Student: Which surface of the target does this binder cover?

Tutor: It lies across strands near the N-terminus of a bacterial dTDP-4-dehydrorhamnose 3,5-epimerase and reaches a neighbouring helix. Every structure and outcome here is a computed prediction, with no binding measurements behind it.

Student: The target sequence is: MIFKPTKLKEVFEIELELKGDDRGYFMRNFAVEEFKAHGINAHIVHINRGFNKTKGTIRGFHYQTAPKAEDKILQALSGAFYDIVVDLRRDSSTYKEWQGFEISAEKKNMLVVPKGCAHGIQTLTDNCEMQYLVTEYYSPEHERGIRWNDPGFDFKWPLGSPIVISDKDANWPDFTG

The starting design, a 63-residue minibinder, is: SPLERARRGLAELRRRFRSMSEDEFYEVYRELHRAIATLGDDAPPLFAELIAIFQANLEARRR

Here is the predicted structure of the unmutated complex.
Amino acid sequence: MIFKPTKLKEVFEIELELKGDDRGYFMRNFAVEEFKAHGINAHIVHINRGFNKTKGTIRGFHYQTAPKAEDKILQALSGAFYDIVVDLRRDSSTYKEWQGFEISAEKKNMLVVPKGCAHGIQTLTDNCEMQYLVTEYYSPEHERGIRWNDPGFDFKWPLGSPIVISDKDANWPDFTG
Amino acid sequence: SPLERARRGLAELRRRFRSMSEDEFYEVYRELHRAIATLGDDAPPLFAELIAIFQANLEARRR
Repeated sequence: MIFKPTKLKEVFEIELELKGDDRGYFMRNFAVEEFKAHGINAHIVHINRGFNKTKGTIRGFHYQTAPKAEDKILQALSGAFYDIVVDLRRDSSTYKEWQGFEISAEKKNMLVVPKGCAHGIQTLTDNCEMQYLVTEYYSPEHERGIRWNDPGFDFKWPLGSPIVISDKDANWPDFTG
Repeated sequence: SPLERARRGLAELRRRFRSMSEDEFYEVYRELHRAIATLGDDAPPLFAELIAIFQANLEARRR
């Protein structure tokens, strides 16, 4: 796996490496020692899959507050999505900055979203299936969000406003800081 | 040694990255990343150096 840093500290875009022959290919999507060698002590507690029927669906932004903050490691199993990561680490030089990433089954890339960051997605294809590994259990008491069009941010979504969005994600309060 | 070759490659990339195209930088980055990945317990500090060079390259390419 090739770990590519981003402008957001500890956010990585991972390029997966295929080993191929006449039958197809093999690739390793998670390796404890490779993550550890990059300073990522990912103790995975859940592996989740999500499916979105409709291109332009927005989910997020989601994060959990301490002590239930989570890392997420995301990939596309089919189709493509755009993932916006928001730095919510108060001591970070990039606090409240964001960066977007195209994640796709074709590119065979992955995204690491560390604790203290929020992320949201917009699907770029119909029938987008995602897999994400998480390092902390779901905690409703610690769940927080940012609205896709929060006026405190200048989010740029590749397909604009959501075609589909949940009531919860459409109605997160304005982020105050 | 593999370790010394990796250190030399890092020093070379750190010196040259501003003069490289984005494609050239990326090819050398991958090669060094693969080489460092073979170094066991020596890899983590070398990855930290390689990551710092990538971040410096991102900043140098900012408009």

How do they meet?

Tutor: The binder uses its second and third helices. I mark target residues as such; all other residues, and all substitutions, are the binder's. Each round modifies the best design so far, called the reference, and is compared with it.

Student: How should the R34Y, F47A variant rank against the starting design?

Tutor: Far below it in predicted binding. In the reference, Arg34 on helix 2 forms a salt bridge with target Glu17, and Phe47 on helix 3 rests against target Ala37 and His38. The variant cannot be placed reliably on the target. Losing the charge, the ring or both could be responsible.

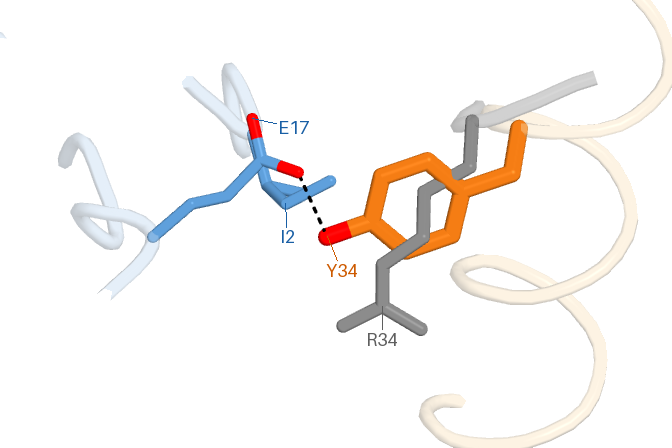
R34Y near target Ile2 and Glu17, with the old side chain gray, the new one orange and target residues blue. The close-ups each come from a single predicted structure, whose polar contacts are dashed; the text goes by what most predictions agree on, which may be fewer bonds.

Student: If we introduce Y29L, should we expect the binder to improve?

Tutor: No, expect a steep decline. Tyr29 on helix 2 lies against target Ile2 and hydrogen-bonds to the backbone of target Phe3. With leucine, no dependable binding arrangement emerges. Leucine is shorter and lacks a hydroxyl, which suggests that hydrophobicity alone is insufficient here.

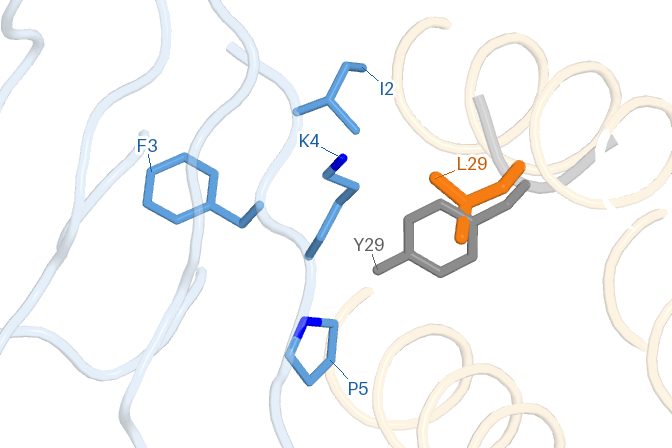
Y29L beside target Ile2, Phe3, Lys4 and Pro5.

Student: Rate I51R with F54K as positive, negative or null for affinity.

Tutor: Strongly negative, according to the prediction. On helix 3, Ile51 contacts target Pro5 and Phe12, while Phe54 covers target Lys4 and Pro5. The variant's placement is uncertain. Two positive charges plausibly suit this largely nonpolar patch poorly, especially beside a target lysine.

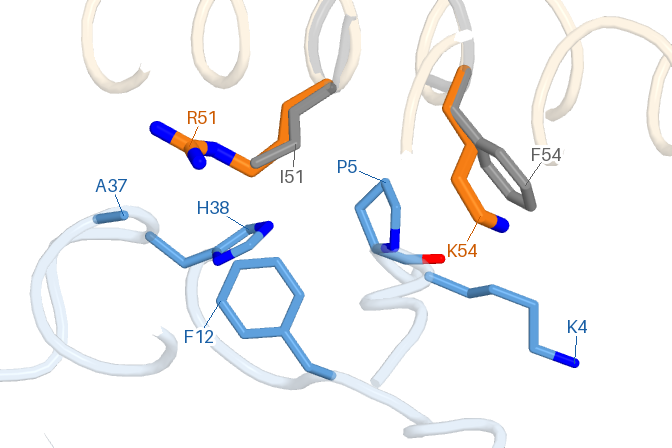
I51R and F54K laid onto the earlier design's pose, near target Lys4, Pro5 and Phe12.

Student: Classify I51A with F54Y as affinity-enhancing, affinity-reducing or neutral.

Tutor: Affinity-enhancing, as modelled, so this becomes the reference. Ala51 gives up target Phe12 and only grazes target Pro5, while Tyr54 keeps the ring against target Lys4 and Pro5. The contacts do not explain the gain, and neither substitution can be credited alone.

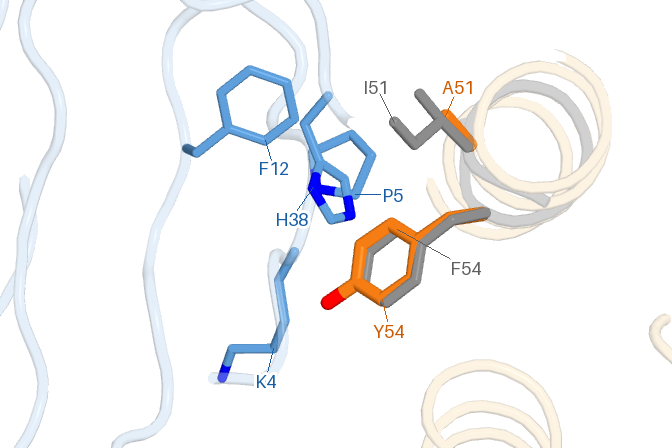
I51A and F54Y with target Lys4, Pro5, Phe12 and His38.

Student: Is the R30A, F47H variant predicted to be the better binder?

Tutor: No, predicted worse. Arg30 on helix 2 leans on target Ile2 and pairs with target Glu15; alanine hardly reaches the former and loses the salt bridge. His47 keeps contact with target His38 and adds a hydrogen bond to it, but leaves target Ala37. That new bond apparently cannot offset the losses.

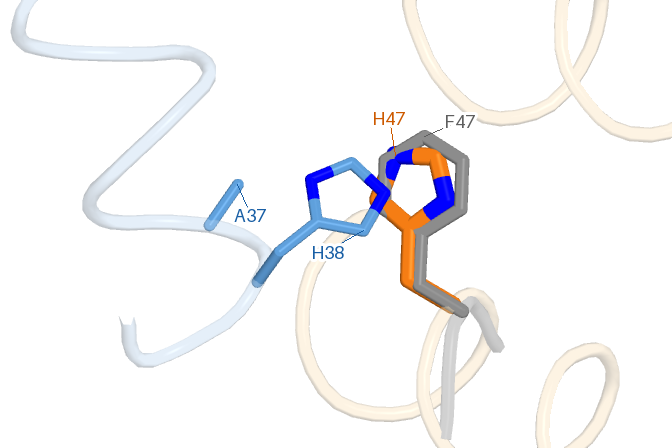
F47H beside target Ala37 and His38.

Student: Is A51S a gain or a loss for binding, in your view?

Tutor: Seemingly neither; the prediction is a wash, and Ala51 stays. Serine sits more fully against target Pro5 than alanine does, without evident benefit. Either small side chain appears acceptable.

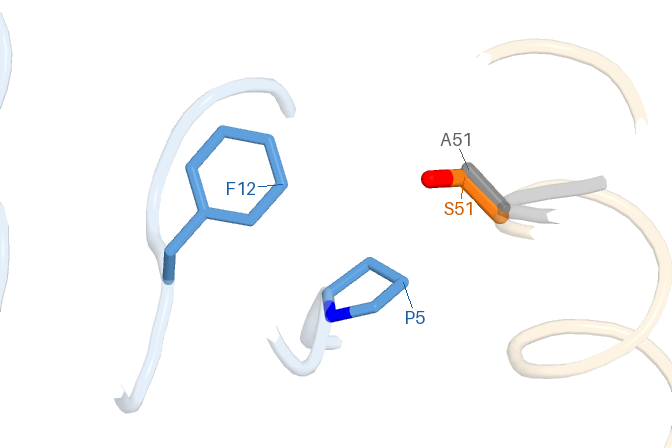
A51S near target Pro5 and Phe12.

Student: Where should Y26V, R30K, A51L and Q55L together rank?

Tutor: Below the reference in computed binding. Tyr26 on helix 2 contacts target Lys4 and Glu15, hydrogen-bonding to the latter, whereas valine makes no lasting contact. Lys30 preserves the arginine's interactions. On helix 3, Leu51 reaches target Pro5, Phe12 and His38. Leu55 keeps target Pro5 and adds target Thr6, which Leu58 loses. Added hydrophobic contact thus does not guarantee a better design, though the harmful change is not isolated.

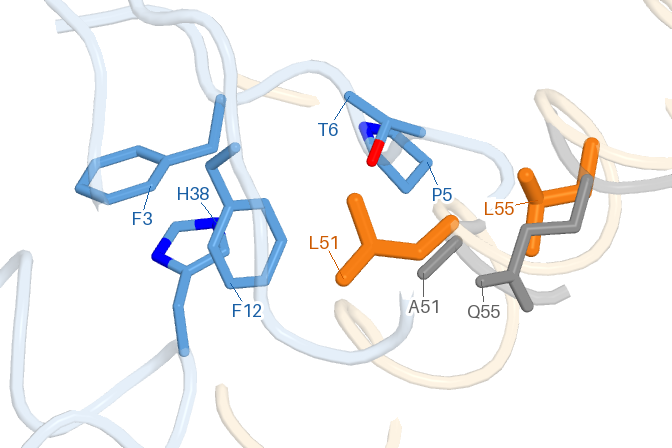
A51L and Q55L among target Pro5, Thr6, Phe12 and His38.

Student: Should we expect an improvement from H33N with A51I?

Tutor: No, expect a large decline. His33 on helix 2 touches target Ile2 and hydrogen-bonds to both the target's Phe3 backbone and its His38. Asparagine retains only the contact with target Ile2. Ile51 again meets target Pro5 and Phe12, while Tyr54 loses target Lys4. Breaking the histidine's link between strand and helix is a likely cost, though bulk at 51 may contribute.

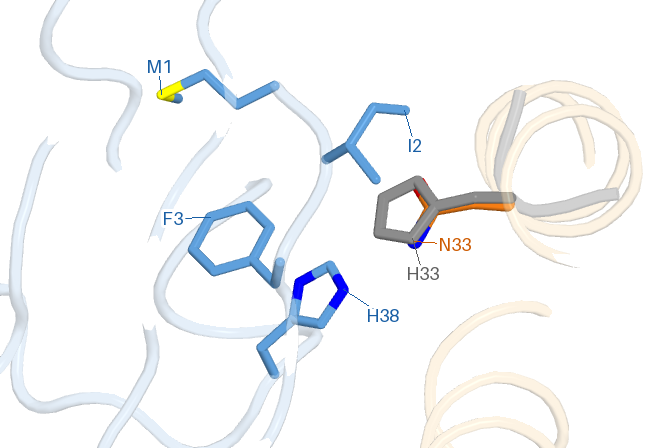
H33N with target Met1, Ile2, Phe3 and His38.

Student: Is Y26Q positive, negative or null for affinity?

Tutor: Most likely positive, by the prediction, and it joins the reference. Glutamine trades the tyrosine's packing and its bond to target Glu15 for a hydrogen bond to target Lys4. A flexible polar group may suit that lysine better. The gain comes even though Arg30 now lies near the same lysine's positive charge.

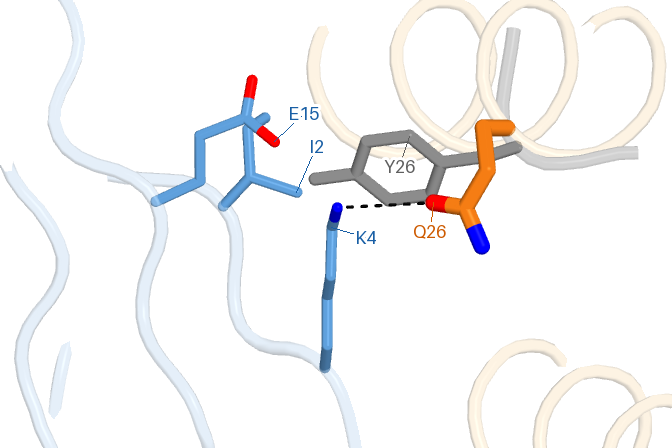
Y26Q near target Ile2, Lys4 and Glu15.

Student: How would you classify Q26H with F47M?

Tutor: As affinity-reducing in the model. His26 merely brushes target Lys4, losing the hydrogen bond, and Met47 holds target His38 but not target Ala37. Arg30 is no longer close to the target lysine, but any relief from repulsion seems too small to compensate.

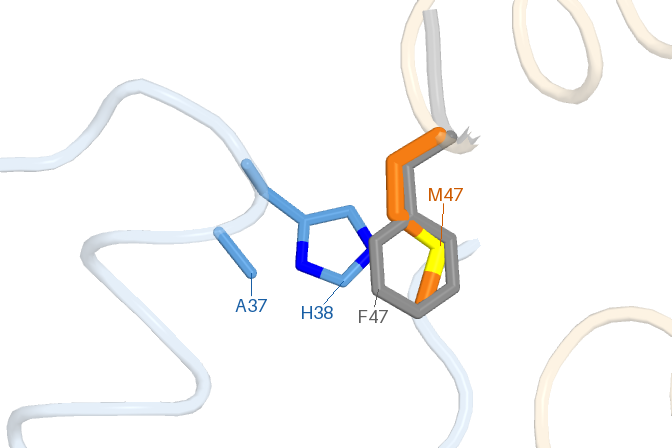
F47M beside target Ala37 and His38.

Student: Is a variant with R30V, P44R, F47M and R62E predicted to bind better?

Tutor: No, it is predicted to bind worse. Val30 keeps target Ile2 but loses the packing and salt bridge with target Glu15, and Met47 again misses target Ala37. On helix 3, Arg44 meets target Ala37 as proline does, and position 62 only skims target Lys7 with either charge. The contacts point toward positions 30 and 47 without separating them.

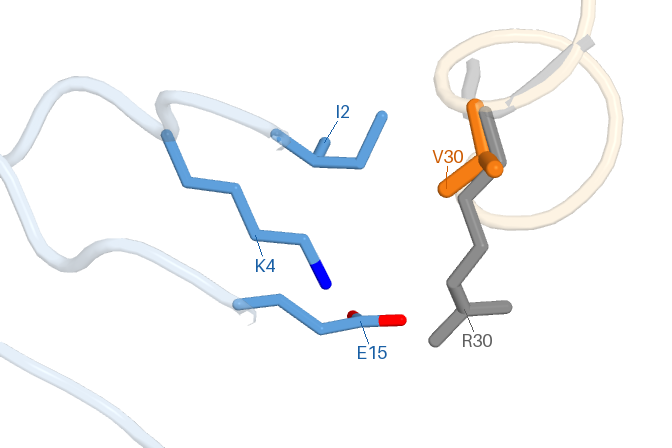
R30V near target Ile2, Lys4 and Glu15.

Student: Do F17H, A35Q, A37R and Q55V amount to a gain or a loss?

Tutor: A predicted gain, and all four are carried forward. The binder's Ala37 on helix 2 has no stable partner, but arginine there forms salt bridges with target Glu17 and Glu34, lies against the latter, and hydrogen-bonds to the backbone of target Met1. Val55 keeps target Pro5 while giving up glutamine's bond to the target's Thr6 backbone, and Ala51 settles against target Pro5. Positions 17 and 35 stay off the interface. Arg37 is the most plausible contributor, although this round does not isolate it.

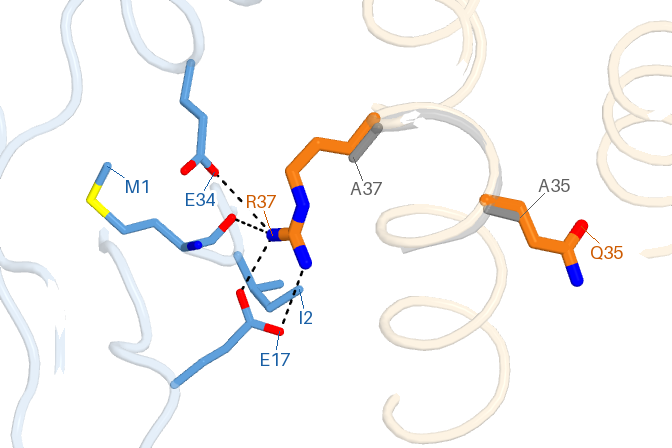
A37R and A35Q with target Met1, Ile2, Glu17 and Glu34.

Student: How should S19A rank against this reference?

Tutor: Level with it in predicted binding, so it is not kept. Position 19 is on helix 1, and neither serine nor alanine there engages the target.

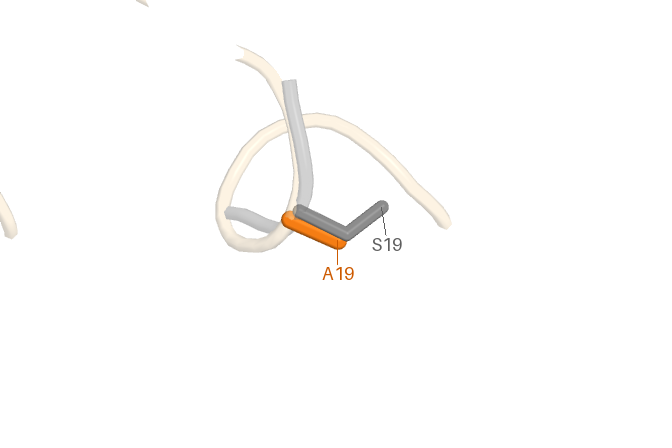
S19A, with no target residue close enough to draw.

Student: If we introduce Y29L, R34N, F47L and V55A, should the binder improve?

Tutor: No, expect a severe decline. In the reference, Tyr29 bonds to the target's Phe3 backbone, Arg34 pairs with target Glu17, Phe47 covers target Ala37 and His38, and Val55 meets target Pro5. The variant has no trustworthy placement from which to read new contacts. Y29L is very damaging alone in an earlier round, so it may be enough to account for this.

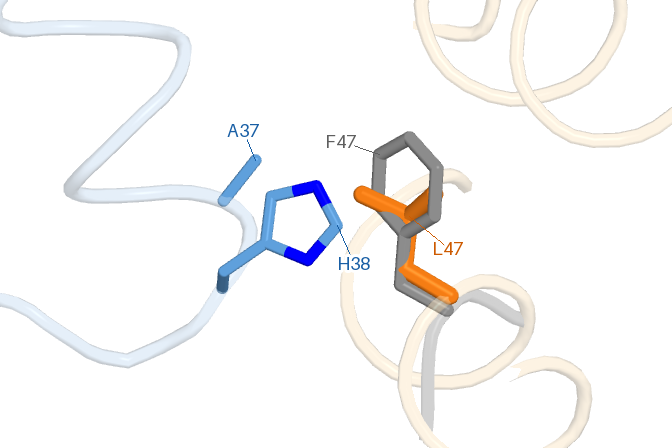
F47L laid onto the earlier design's pose, beside target Ala37 and His38.

Student: Rate S19A with A52D for affinity.

Tutor: Null is the expectation, and the reference stands. Neither position holds a target contact before or after. Although 52 lies on helix 3 next to an interface residue, it seems able to accept a charge.

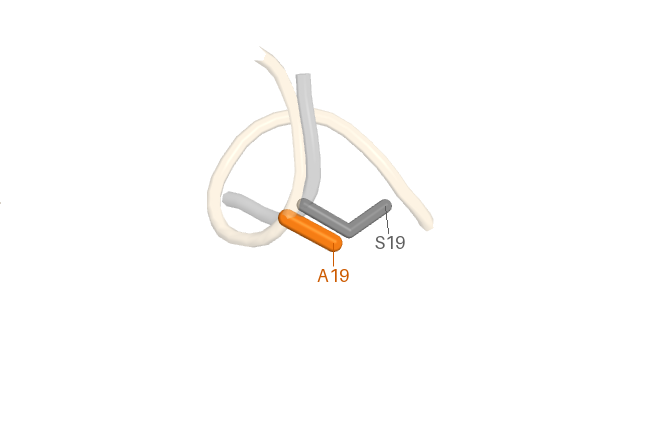
S19A, shown without target residues because none is nearby.

Student: Is the combination R37K, D42L, A43M and A52S enhancing, reducing or neutral?

Tutor: Affinity-reducing, as computed. Lys37 keeps the salt bridges to target Glu17 and Glu34 but loses the bond to the target's Met1 backbone. Met43 gains contact with target Ala37, Ala51 eases off target Pro5, and positions 42 and 52 remain unengaged. Arginine's broad guanidinium group may supply hydrogen bonding that lysine cannot match, though the helix 3 substitutions could also matter.

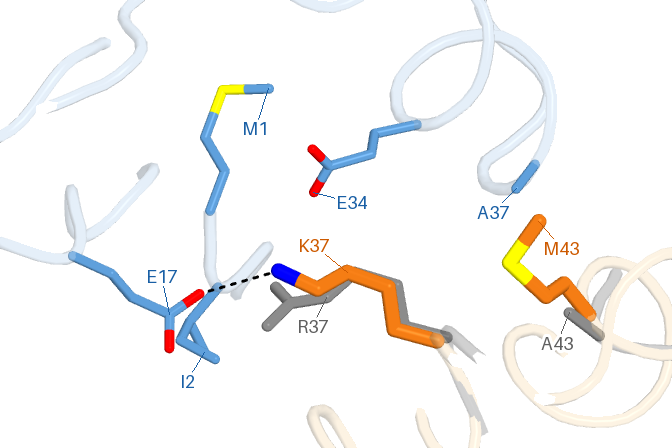
R37K and A43M with target Met1, Glu17, Glu34 and Ala37.

Student: Are R37E, F47L, Y54L and V55T predicted to make a better binder?

Tutor: No, a much worse one, with no reliable position on the target. Glutamate replaces the arginine that pairs with target Glu17 and Glu34, probably turning attraction into repulsion. The rings covering target Ala37, His38, Lys4 and Pro5 also go, and Val55, beside that proline, becomes more polar. Their separate costs are unknown.

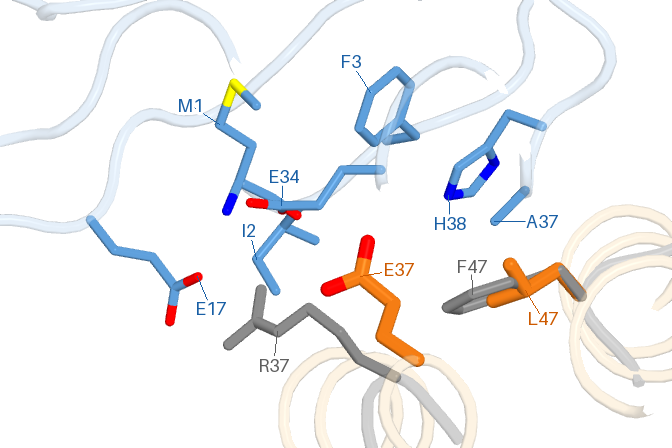
R37E and F47L with target Met1, Glu17, Glu34, Ala37 and His38.

Student: Would you call S21T a gain or a loss?

Tutor: Seemingly neither in modelled binding, so Ser21 remains. It sits in a binder loop, where neither it nor the similar threonine makes sustained contact with the target.

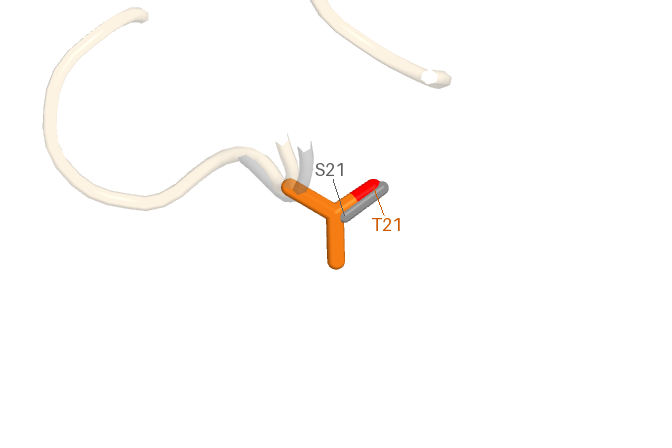
S21T, with no target residue within drawing range.

Student: How should Q26G with Y54N rank?

Tutor: Far below the reference in predicted binding. Gly26 loses the hydrogen bond to target Lys4, and Asn54 keeps target Pro5 but no longer covers that lysine. Releasing it from both helices may explain the drop, and glycine may also destabilize helix 2.

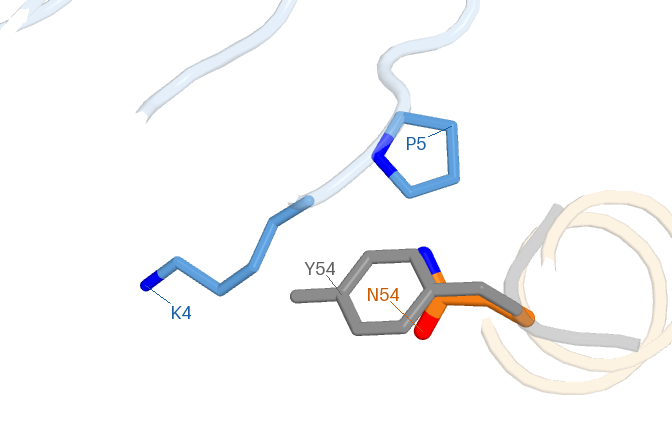
Y54N beside target Lys4 and Pro5.

Student: Which design comes out best overall?

Tutor: The one carrying F17H, Y26Q, A35Q, A37R, I51A, F54Y and Q55V, which is predicted to bind far better than the start. Its sequence is: SPLERARRGLAELRRRHRSMSEDEFQEVYRELHRQIRTLGDDAPPLFAELAAIYVANLEARRR

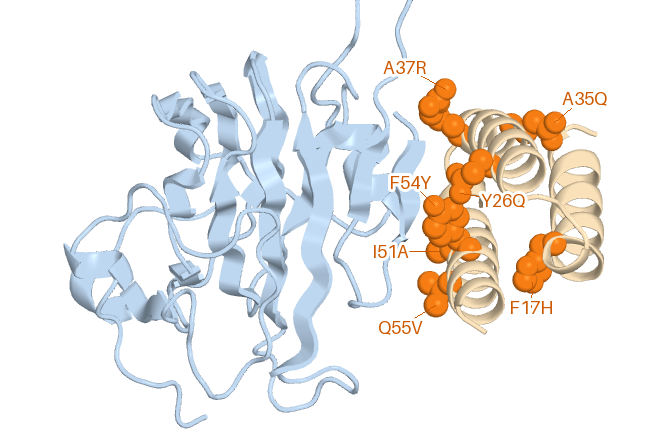
The final complex, with the target pale blue, the binder pale orange and side chains that differ from the start as orange spheres.

Student: What does this target want from a binder?

Tutor: On helix 2, the predictions favor side chains that reach the target's backbone and acidic groups. Tyr29 and His33 hydrogen-bond to the backbone of target Phe3, with His33 also engaging target His38. Arginines at 30, 34 and 37 complement target Glu15, Glu17 and Glu34, and Gln26 offers target Lys4 a polar partner. The evidence is cleanest for Tyr29 and Gln26, where single substitutions isolate the effect.

On helix 3, they favor aromatic rings at 47, against target Ala37 and His38, and at 54, against target Lys4 and Pro5. A small residue suffices at 51, while Pro44, Val55 and Leu58 complete the packing. The changes tried at 19, 21 and 52 offer no predicted benefit.

The predictions argue against leucine at 29. With less certainty, because the substitutions come in groups, they also disfavor replacing His33 or Phe47, removing the ring at 54, stripping the helix 2 arginines of their positive charge, and putting bulk or charge at 51.